# Designing a minibinder against a mannose-type phosphotransferase IIB protein

The target was protein IIB of a mannose-type phosphotransferase system from Desulfuromonadales: MSVVLARVDNRLIHGQVLEAWIPSTKANCLVVANNKIADEGLHKRLMAAAVPRGIQVVIESVEDSARFVSSPDNDALRVLVLFASPDDALHAYRSGLHFPQLNLGNLHRPQGLHQLGCTVTLDRDDVENLEKLESEGVEIVLQCIPSDRQLGWRAVLKDK

The starting design was a minibinder of 63 residues: NDNEERRYLIRYLQRALLELLDRAFDIMESSGDDEEAREEMREIKKEMERLVEEIEELRKQLQ

The two are predicted to dock like this:
């Protein structure tokens, strides 16, 4: 199992992932671990169609995604895994999808505004889930694009 | 050659699809329940479906 990036991004598959993160990590497999999208056949089809040729796409439930990534049959893949929330990341981690670092890219944005770039705001449940991941040994960082410096996630807590 | 032109067109359509996916997400995040937002979302979904059908057809033609 080779997870080259585990990222929380509430847009899931979008240009930033496909044009920046996939090339920089040299991922050849893109996993979307999301229970809602796994059950929405049309949305799943739309997202999968946007992925360039040469990248294997897996859009499944959190548990099925964890089973896929942890299977020895897939050990040669370079996996970029996307979660819509810290809760999904924690669920995947506890289901066997392990990663040493979790990247927070996009999570929550102010109501009624379109923001350019990445925005991370955390509610109480997000903080609890990230603390649980930390207690499991996962480093939590903020990094919007590969050229950005990584920041520790608690930097977000200083913004009121 | 025809396969190279098909690959180029597929990439163009995929970028258009990504722009529509982004727009749909923005509508969901910024708009409430107003009628105009619902109508725009409906039109965007139709266009995304059309793009996907075209991408899938072009991929079948690659041999």
């Amino acid at each position: 199992m080779s997870v080259v990036l585990a990222r929380v991004d509430n847009r899931l598959i979008h240009g930033q992932v496909l044009e920046a993160w996939i090339p920089s990590t040299k991922a050849n497999c893109l996993v979307v671990a999301n229970n809602k999208i796994a059950d929405e056949g049309l949305h799943k089809r739309l997202m999968a169609a946007a992925v360039p040729r040469g990248i294997q796409v897996v859009i499944e439930s959190v548990e099925d995604s964890a089973r896929f990534v942890s299977s020895p049959d897939n050990d040669a893949l370079r996996v970029l895994v996307l979660f819509a929330s810290p809760d999904d990341a924690l669920h995947a981690y506890r289901s066997g999808l392990h990663f040493p670092q979790l990247n927070l890219g996009n999570l929550h944005r102010p109501q009624g505004l379109h923001q350019l770039g990445c925005t991370v705001t955390l509610d109480r449940d997000d903080v609890e889930n990230l603390e649980k991941l930390e207690s499991e040994g996962v480093e939590i960082v903020l990094q919007c694009i590969p050229s950005d410096r990584q920041l520790g996630w608690r930097a977000v807590l200083k913004d009121k | 050659n025809d396969n190279e032109e098909r690959r180029y067109l597929i990439r163009y359509l995929q970028r258009a699809l990504l722009e529509l996916l982004d727009r749909a997400f923005d509508i969901m995040e910024s708009s409430g329940d107003d009628e105009e937002a619902r109508e725009e979302m409906r039109e965007i979904k139709k266009e995304m479906e059309r793009l996907v059908e075209e991408i899938e057809e072009l991929r079948k033609q690659l041999q």

The site combined a nonpolar helical patch, formed by target Leu42, Leu46, Ala49 and Ala50, with a charged border that included Arg11, Glu19, Arg45 and Arg53. The binder laid two helices across it. All structures and binding outcomes described here were computed by a predictive model, and none was measured experimentally.

Each round made changes to the reference, meaning the best binder design up to that point.

## Round 1

In the first helix, arginine 7 went to glutamate and phenylalanine 25 to alanine. Arg7 had sat near the like-charged target Arg53, while Phe25 had rested against target Asn10 and Arg11.

Predicted affinity was about the same, so the starting design remained the reference. Glu7 found no lasting partner, Ala25 still touched target Arg11, and binder Glu29 gained a salt bridge to that arginine, which may have offset the loss of the ring.

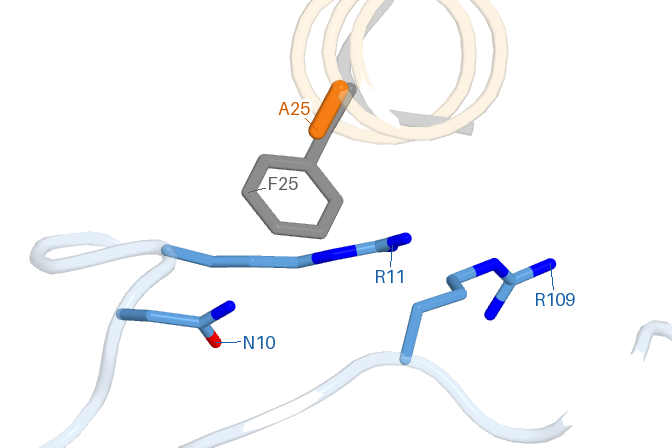
Phenylalanine 25 to alanine, with the old side chain in gray, the new in orange, and target Asn10, Arg11 and Arg109 in blue. Here and below, any dashes link polar atoms that lie close in one sampled model; some don't hold up in repeat predictions, and the text doesn't count them.

## Round 2

The same positions changed again: arginine 7 to threonine near target Arg53, and phenylalanine 25 to arginine against target Asn10 and Arg11.

This design ranked worse and was dropped. Thr7 made no stable contact. Arg25 hydrogen-bonded to the backbone of target Asn10 but lay against Arg11, plausibly an unfavorable meeting of positive charges. Elsewhere, binder Arg59 came close to target Arg53, and binder Val52 lost its contact with target Arg45.

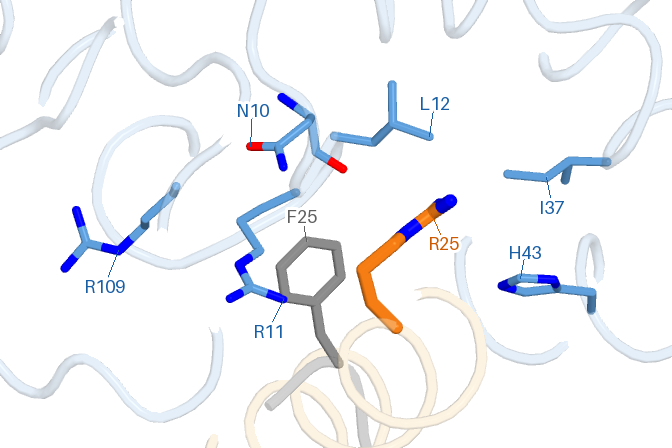
Phenylalanine 25 to arginine, among target residues including Asn10, Arg11 and Arg109.

## Round 3

Serine 30 was changed to methionine in the first helix, and glutamate 53 to leucine in the second. Ser30 had no regular partner, and Glu53 had only grazed target Arg45.

The ranking hardly moved, and neither change was kept. Met30 lay against target Gln111 and formed a backbone hydrogen bond with it, while Leu53 stayed marginal. An extra contact at this edge of the site apparently added little.

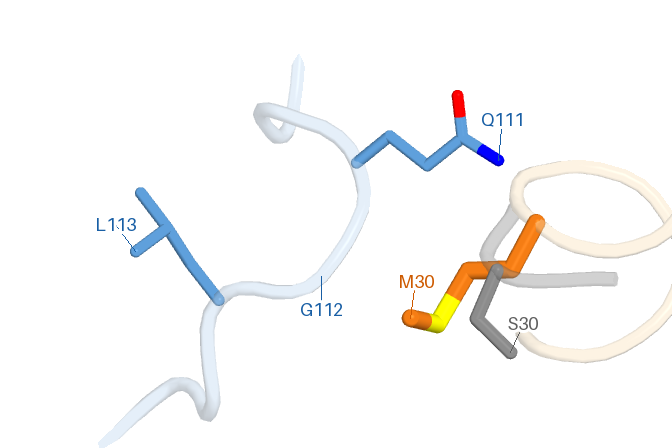
Serine 30 to methionine, beside target Gln111, Gly112 and Leu113.

## Round 4

This round took leucine 17 to aspartate and leucine 62 to histidine. Leu17, in the first helix, had covered target Ala49 and Ala50; Leu62, at the end of the second, had brushed target Arg53.

Predicted affinity decreased sharply, and the reference stood. Asp17 contacted target Leu46 and Ala50 and hydrogen-bonded to the Ala50 backbone, while His62 remained peripheral. The likelier culprit was the aspartate, since one hydrogen bond seldom repays stripping water from a carboxylate on a nonpolar surface.

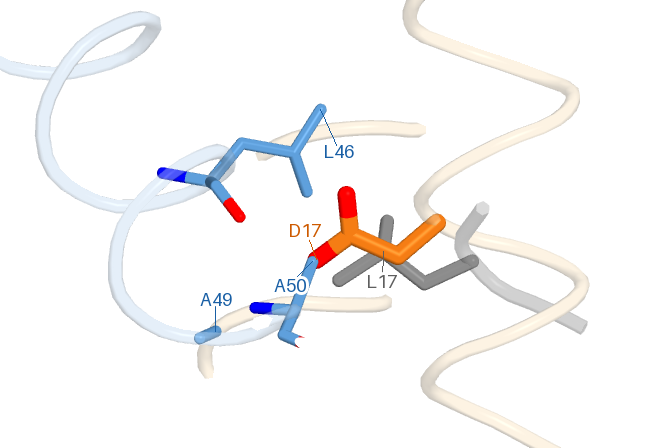
Leucine 17 to aspartate, facing target Leu46, Ala49 and Ala50.

## Round 5

Glutamine 14 went to tryptophan, as did methionine 48. From the first helix, Gln14 had hydrogen-bonded to the backbone of target Ala49 and Val51 and touched Ala50. From the second, Met48 had leaned on target Leu46.

The pair was predicted to weaken binding greatly and was discarded. The binder could not be placed reliably, so there were no new contacts to interpret. Tryptophan cannot reproduce glutamine's paired donor and acceptor, and either ring may have been too bulky.

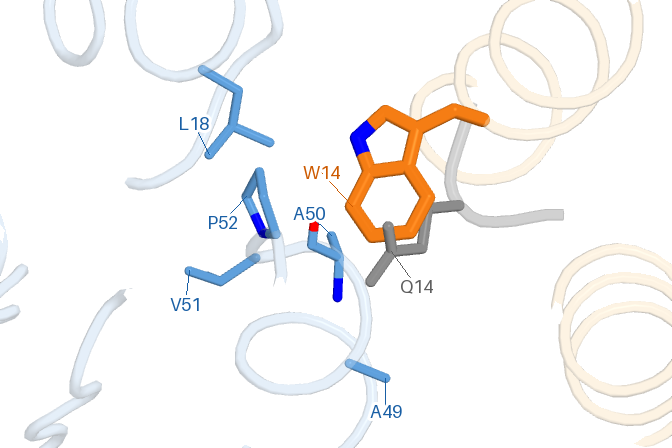
Glutamine 14 to tryptophan, with target Leu18, Ala49, Ala50, Val51 and Pro52.

## Round 6

The changes were glutamate 29 to proline and methionine 48 to lysine. Glu29, late in the first helix, had skimmed target Arg109 and Gln111, and Met48 had contacted target Leu46.

The variant ranked far worse and was set aside. Its position on the target was again uncertain. Proline could have disrupted the helix, and lysine would have brought charge to a nonpolar contact, but the two effects could not be separated.

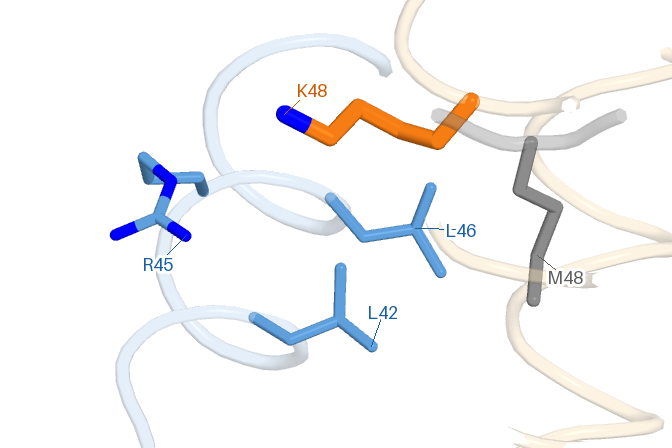
Methionine 48 to lysine, with target Leu42, Arg45 and Leu46.

## Round 7

Two neighbors in the first helix changed, leucine 21 to phenylalanine and aspartate 22 to glutamate. Leu21 had scarcely reached target Leu46, Met47 and Ala50, and Asp22 had formed a salt bridge with target Arg11.

Predicted affinity held level, leaving the reference in place. Phe21 settled against all three nonpolar residues. Glu22 kept the bridge and added a hydrogen bond to target His14, and binder Leu62 closed onto target Arg53. The contacts did not explain why this fuller interface brought no gain.

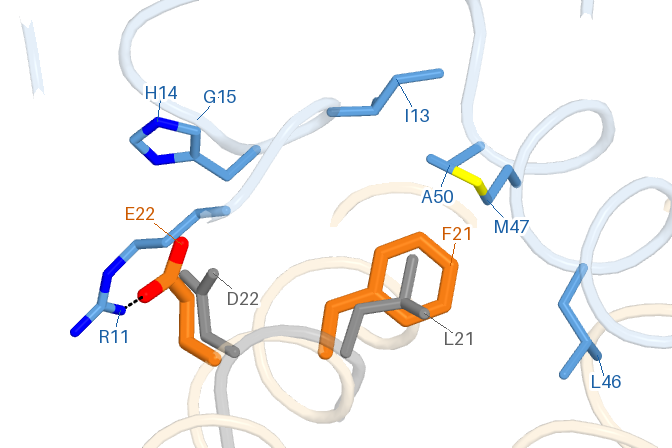
Leucine 21 to phenylalanine and aspartate 22 to glutamate, near target Arg11, His14, Leu46, Met47 and Ala50.

## Round 8

Aspartate 26 was changed to glutamate and glutamate 49 to glutamine. In the first helix, Asp26 had made a salt bridge to target Arg11 and a hydrogen bond to His114. In the second, Glu49 had rested on target Leu42.

Predicted affinity was lower, and the changes were dropped. Gln49 preserved its contact, but Glu26 held neither partner. The longer acid may have fitted this spot poorly, although the lost bonds need not have caused the decline.

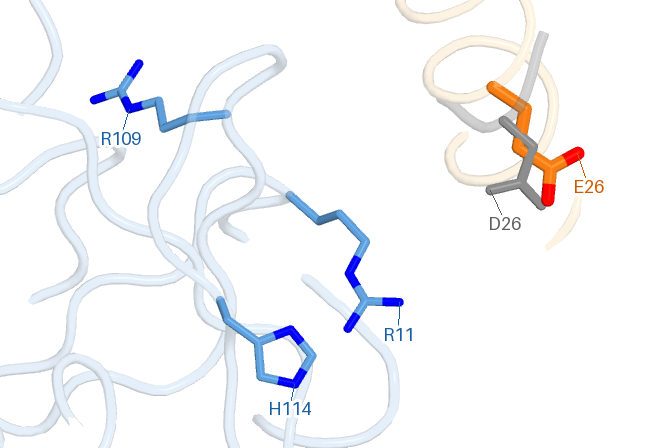
Aspartate 26 to glutamate, with target Arg11, Arg109 and His114.

## Round 9

At opposite ends of the first helix, asparagine 3 went to arginine and glutamate 29 to aspartate. Asn3 had no consistent contact, and Glu29 had lightly touched target Arg109 and Gln111.

The design ranked alongside the reference and did not replace it. Arg3 stayed free, and Asp29 just reached target His108, suggesting that both were too peripheral to matter much.

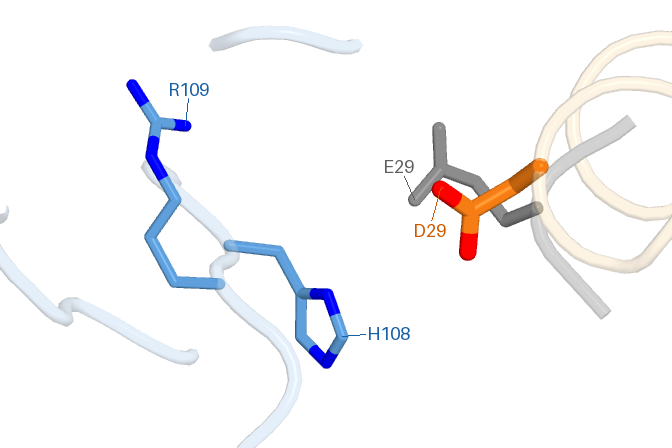
Glutamate 29 to aspartate, near target His108 and Arg109.

## Round 10

The binder's own arginine 11 was changed to isoleucine, along with leucine 62 to glutamate. The arginine, in the first helix, had no settled partner, and Leu62 had brushed target Arg53.

Predicted binding was essentially unchanged, and so the reference stayed. Ile11 did not engage the target, while Glu62 formed a salt bridge with target Arg53. Such a pair near a helix end is probably exposed, and competing water would limit its value.

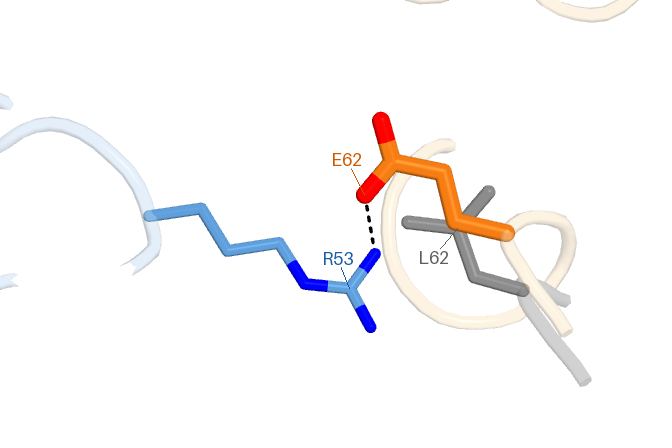
Leucine 62 to glutamate, beside target Arg53.

## Round 11

This round combined arginine 7 to glutamate with leucine 21 to phenylalanine. Arg7 had been close to target Arg53, and Leu21 had made only glancing contact with target Leu46, Met47 and Ala50.

Predicted affinity increased, and this design became the reference. Phe21 packed against all three residues, while Glu7 removed the like-charge pairing without forming a steady contact here. Better filling and less repulsion could both have helped. Each change had earlier appeared in a neutral pair, so neither could take the credit alone.

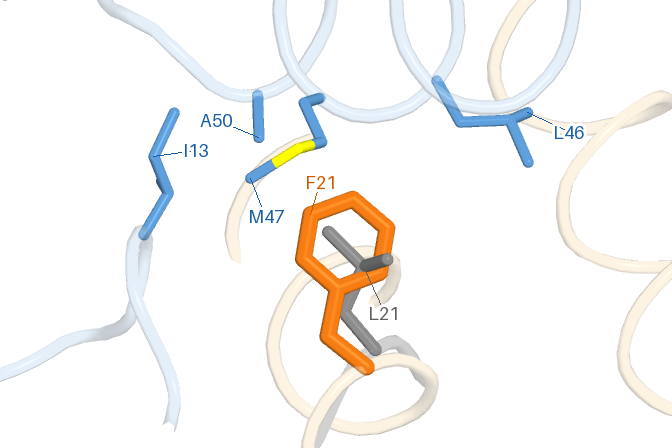
Leucine 21 to phenylalanine, with target Ile13, Leu46, Met47 and Ala50.

## Round 12

On the new reference, phenylalanine 25 went to glycine and methionine 48 to glutamine. Phe25 had covered target Asn10 and Arg11, and Met48 had lain against target Leu46.

Predicted affinity was much lower, and neither change survived. Gly25 hardly reached target Arg11, and Gln48 kept the Leu46 contact but with a polar amide. Lost packing, a more flexible helix and a poorer match to leucine may all have contributed. Every design that replaced Met48 had fared badly, though always with a second change.

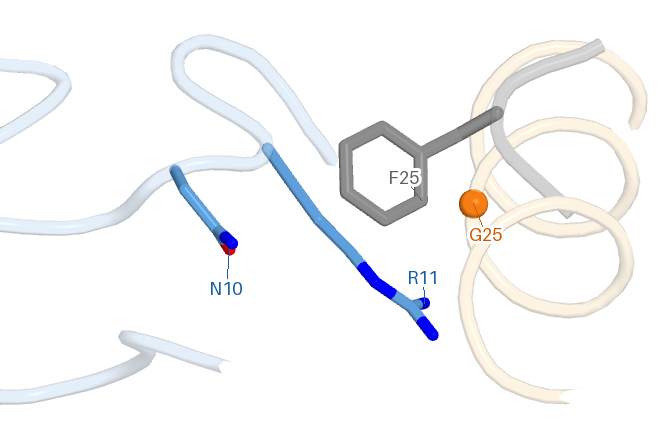
Phenylalanine 25 to glycine, opposite target Asn10 and Arg11.

## Round 13

Binder arginine 11 was changed to alanine and glutamate 49 to isoleucine. The arginine had no persistent contact, while Glu49 had sat on target Leu42.

The result ranked better, and both changes were carried forward in a new reference. Ala11 made no stable contact, and Ile49 packed against target Leu42. A hydrocarbon side chain should suit that leucine better than an acid, although the helix-favoring alanine may also have played a part.

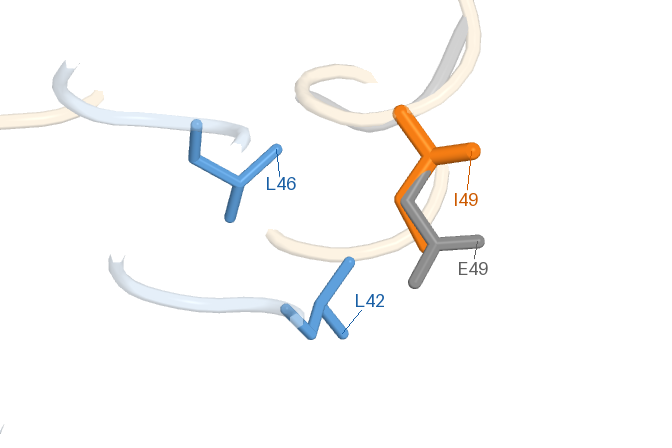
Glutamate 49 to isoleucine, with target Leu42 and Leu46.

## Round 14

Tyrosine 8 and leucine 9, early in the first helix, were each changed to alanine. Neither had been in regular contact with the target.

There was no appreciable shift in predicted affinity, and the reference was retained. The alanines were likewise unengaged, so the larger side chains seemed dispensable for the modelled interface.

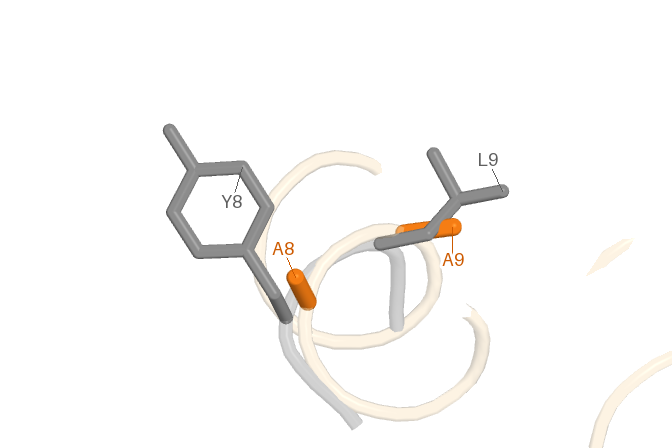
Tyrosine 8 to alanine and leucine 9 to alanine, with no target residue near enough to be drawn.

## Round 15

Phenylalanine 25 went to glycine, this time with alanine 37 to glycine. Phe25 had rested on target Asn10 and Arg11; Ala37, in the second helix, had no target partner.

These changes were predicted to weaken binding and were not kept. Gly25 only grazed target Arg11, which lost its salt bridge with binder Asp22 and gained one with binder Glu29. Since alanine at position 25 had been tolerated in round 1, helix loosening by either glycine was a better explanation than loss of the ring alone.

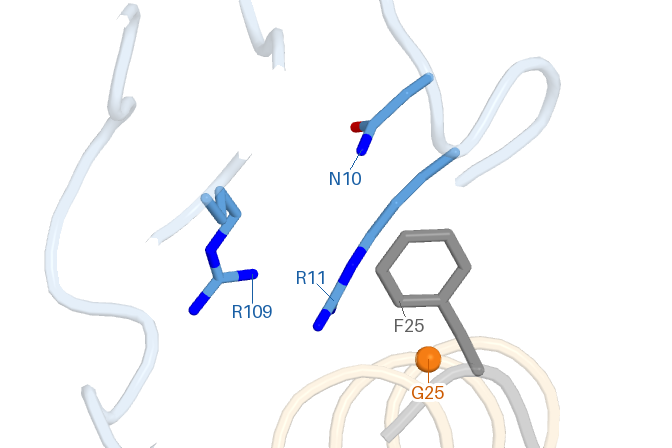
Phenylalanine 25 to glycine, with target Asn10, Arg11 and Arg109.

## Round 16

The binder's glutamate 19 was changed to arginine, and its glutamate 53 to alanine. The former, in the first helix, had no lasting contact, and the latter had skimmed target Arg45.

The ranking was about even, so the reference remained. Arg19 found no partner and Ala53 stayed at the fringe of target Arg45, implying that charge at these positions mattered little.

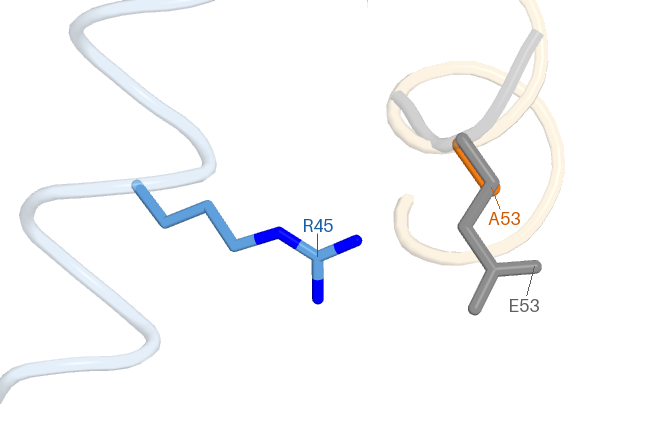
Glutamate 53 to alanine, near target Arg45.

## Round 17

Here glutamate 29 went to aspartate and arginine 59 to isoleucine. Glu29 had just reached target Arg109, and Arg59, late in the second helix, had hydrogen-bonded to the backbone of target Val51.

Predicted affinity stayed about where it was, and the variant was not adopted. Asp29 lay against target Pro110, and Ile59 against target Arg53. Either the hydrogen bond was worth little or the new packing made up for it.

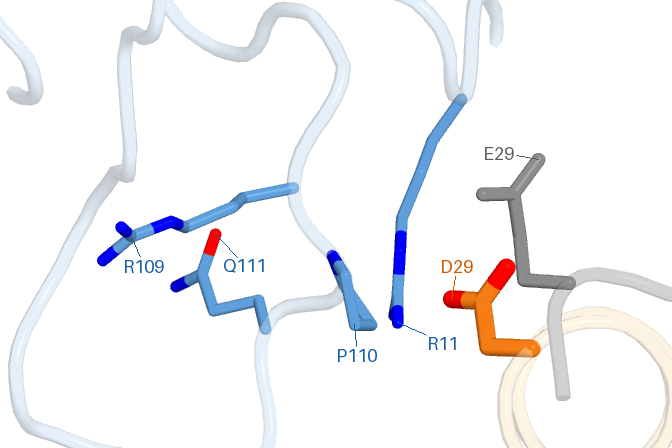
Glutamate 29 to aspartate, with target Arg11, Arg109, Pro110 and Gln111.

## Round 18

Aspartate 26 was changed to tyrosine and arginine 59 to glutamine. In this reference, Asp26 had bridged to target Arg11 and Arg109, and Arg59 had bonded to the target Val51 backbone.

The design ranked about the same, and the reference stood. Tyr26 lay on target Gly112 and Leu113, while Gln59 brushed target Arg53. Binder Asp22 traded its bridge to target Arg11 for a hydrogen bond to target His14, which lost contact with binder Leu18, and binder Glu29 met target Pro110. New loop packing may have compensated for the missing salt bridges, whose loss therefore did not fully explain round 8.

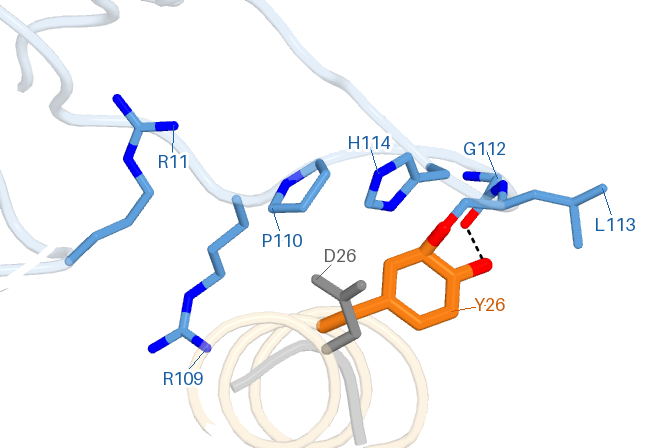
Aspartate 26 to tyrosine, among target residues including Arg11, Arg109, Gly112 and Leu113.

## The best design and what the target favors

The best design was the one from round 13: NDNEEREYLIAYLQRALLELFDRAFDIMESSGDDEEAREEMREIKKEMIRLVEEIEELRKQLQ

It ranked far better than the start and carried arginine 7 to glutamate, arginine 11 to alanine, leucine 21 to phenylalanine and glutamate 49 to isoleucine. Its interface was predicted with confidence. In this model, target Arg53 touched binder Leu62 and formed a salt bridge with Glu7, a pairing that had not been steady in round 11.

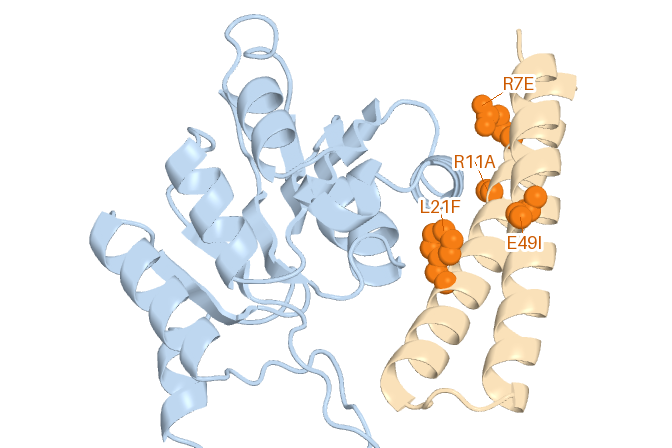
The whole final complex, with the target in pale blue, the binder in pale orange and side chains that differ from the start as orange spheres.

The predictions favored nonpolar coverage of the target's helical patch: binder Leu17 on Ala49 and Ala50, Phe21 across Leu46, Met47 and Ala50, Met48 and Val52 on Leu46, and Ile49 on Leu42. Binder Leu18 also covered target Ala50, and the Gln14 amide paired with the adjacent target backbone.

Around that core, the favored design matched charges. Binder Asp22 and Asp26 faced target Arg11, Glu56 faced target Arg45, Glu7 faced target Arg53, and Arg15 faced target Glu19. Binder Phe25 added packing, although alanine there and tyrosine at position 26 were tolerated, as were the substitutions at binder positions 3, 8, 9, 19, 30, 53 and 59.

Because the changes came in pairs, the warnings are inferences. The predictions disfavored charged or polar side chains at binder positions 17 and 48, tryptophans at 14 and 48, arginine at 25, glutamate at 26 together with glutamine at 49, and glycine or proline within the helices.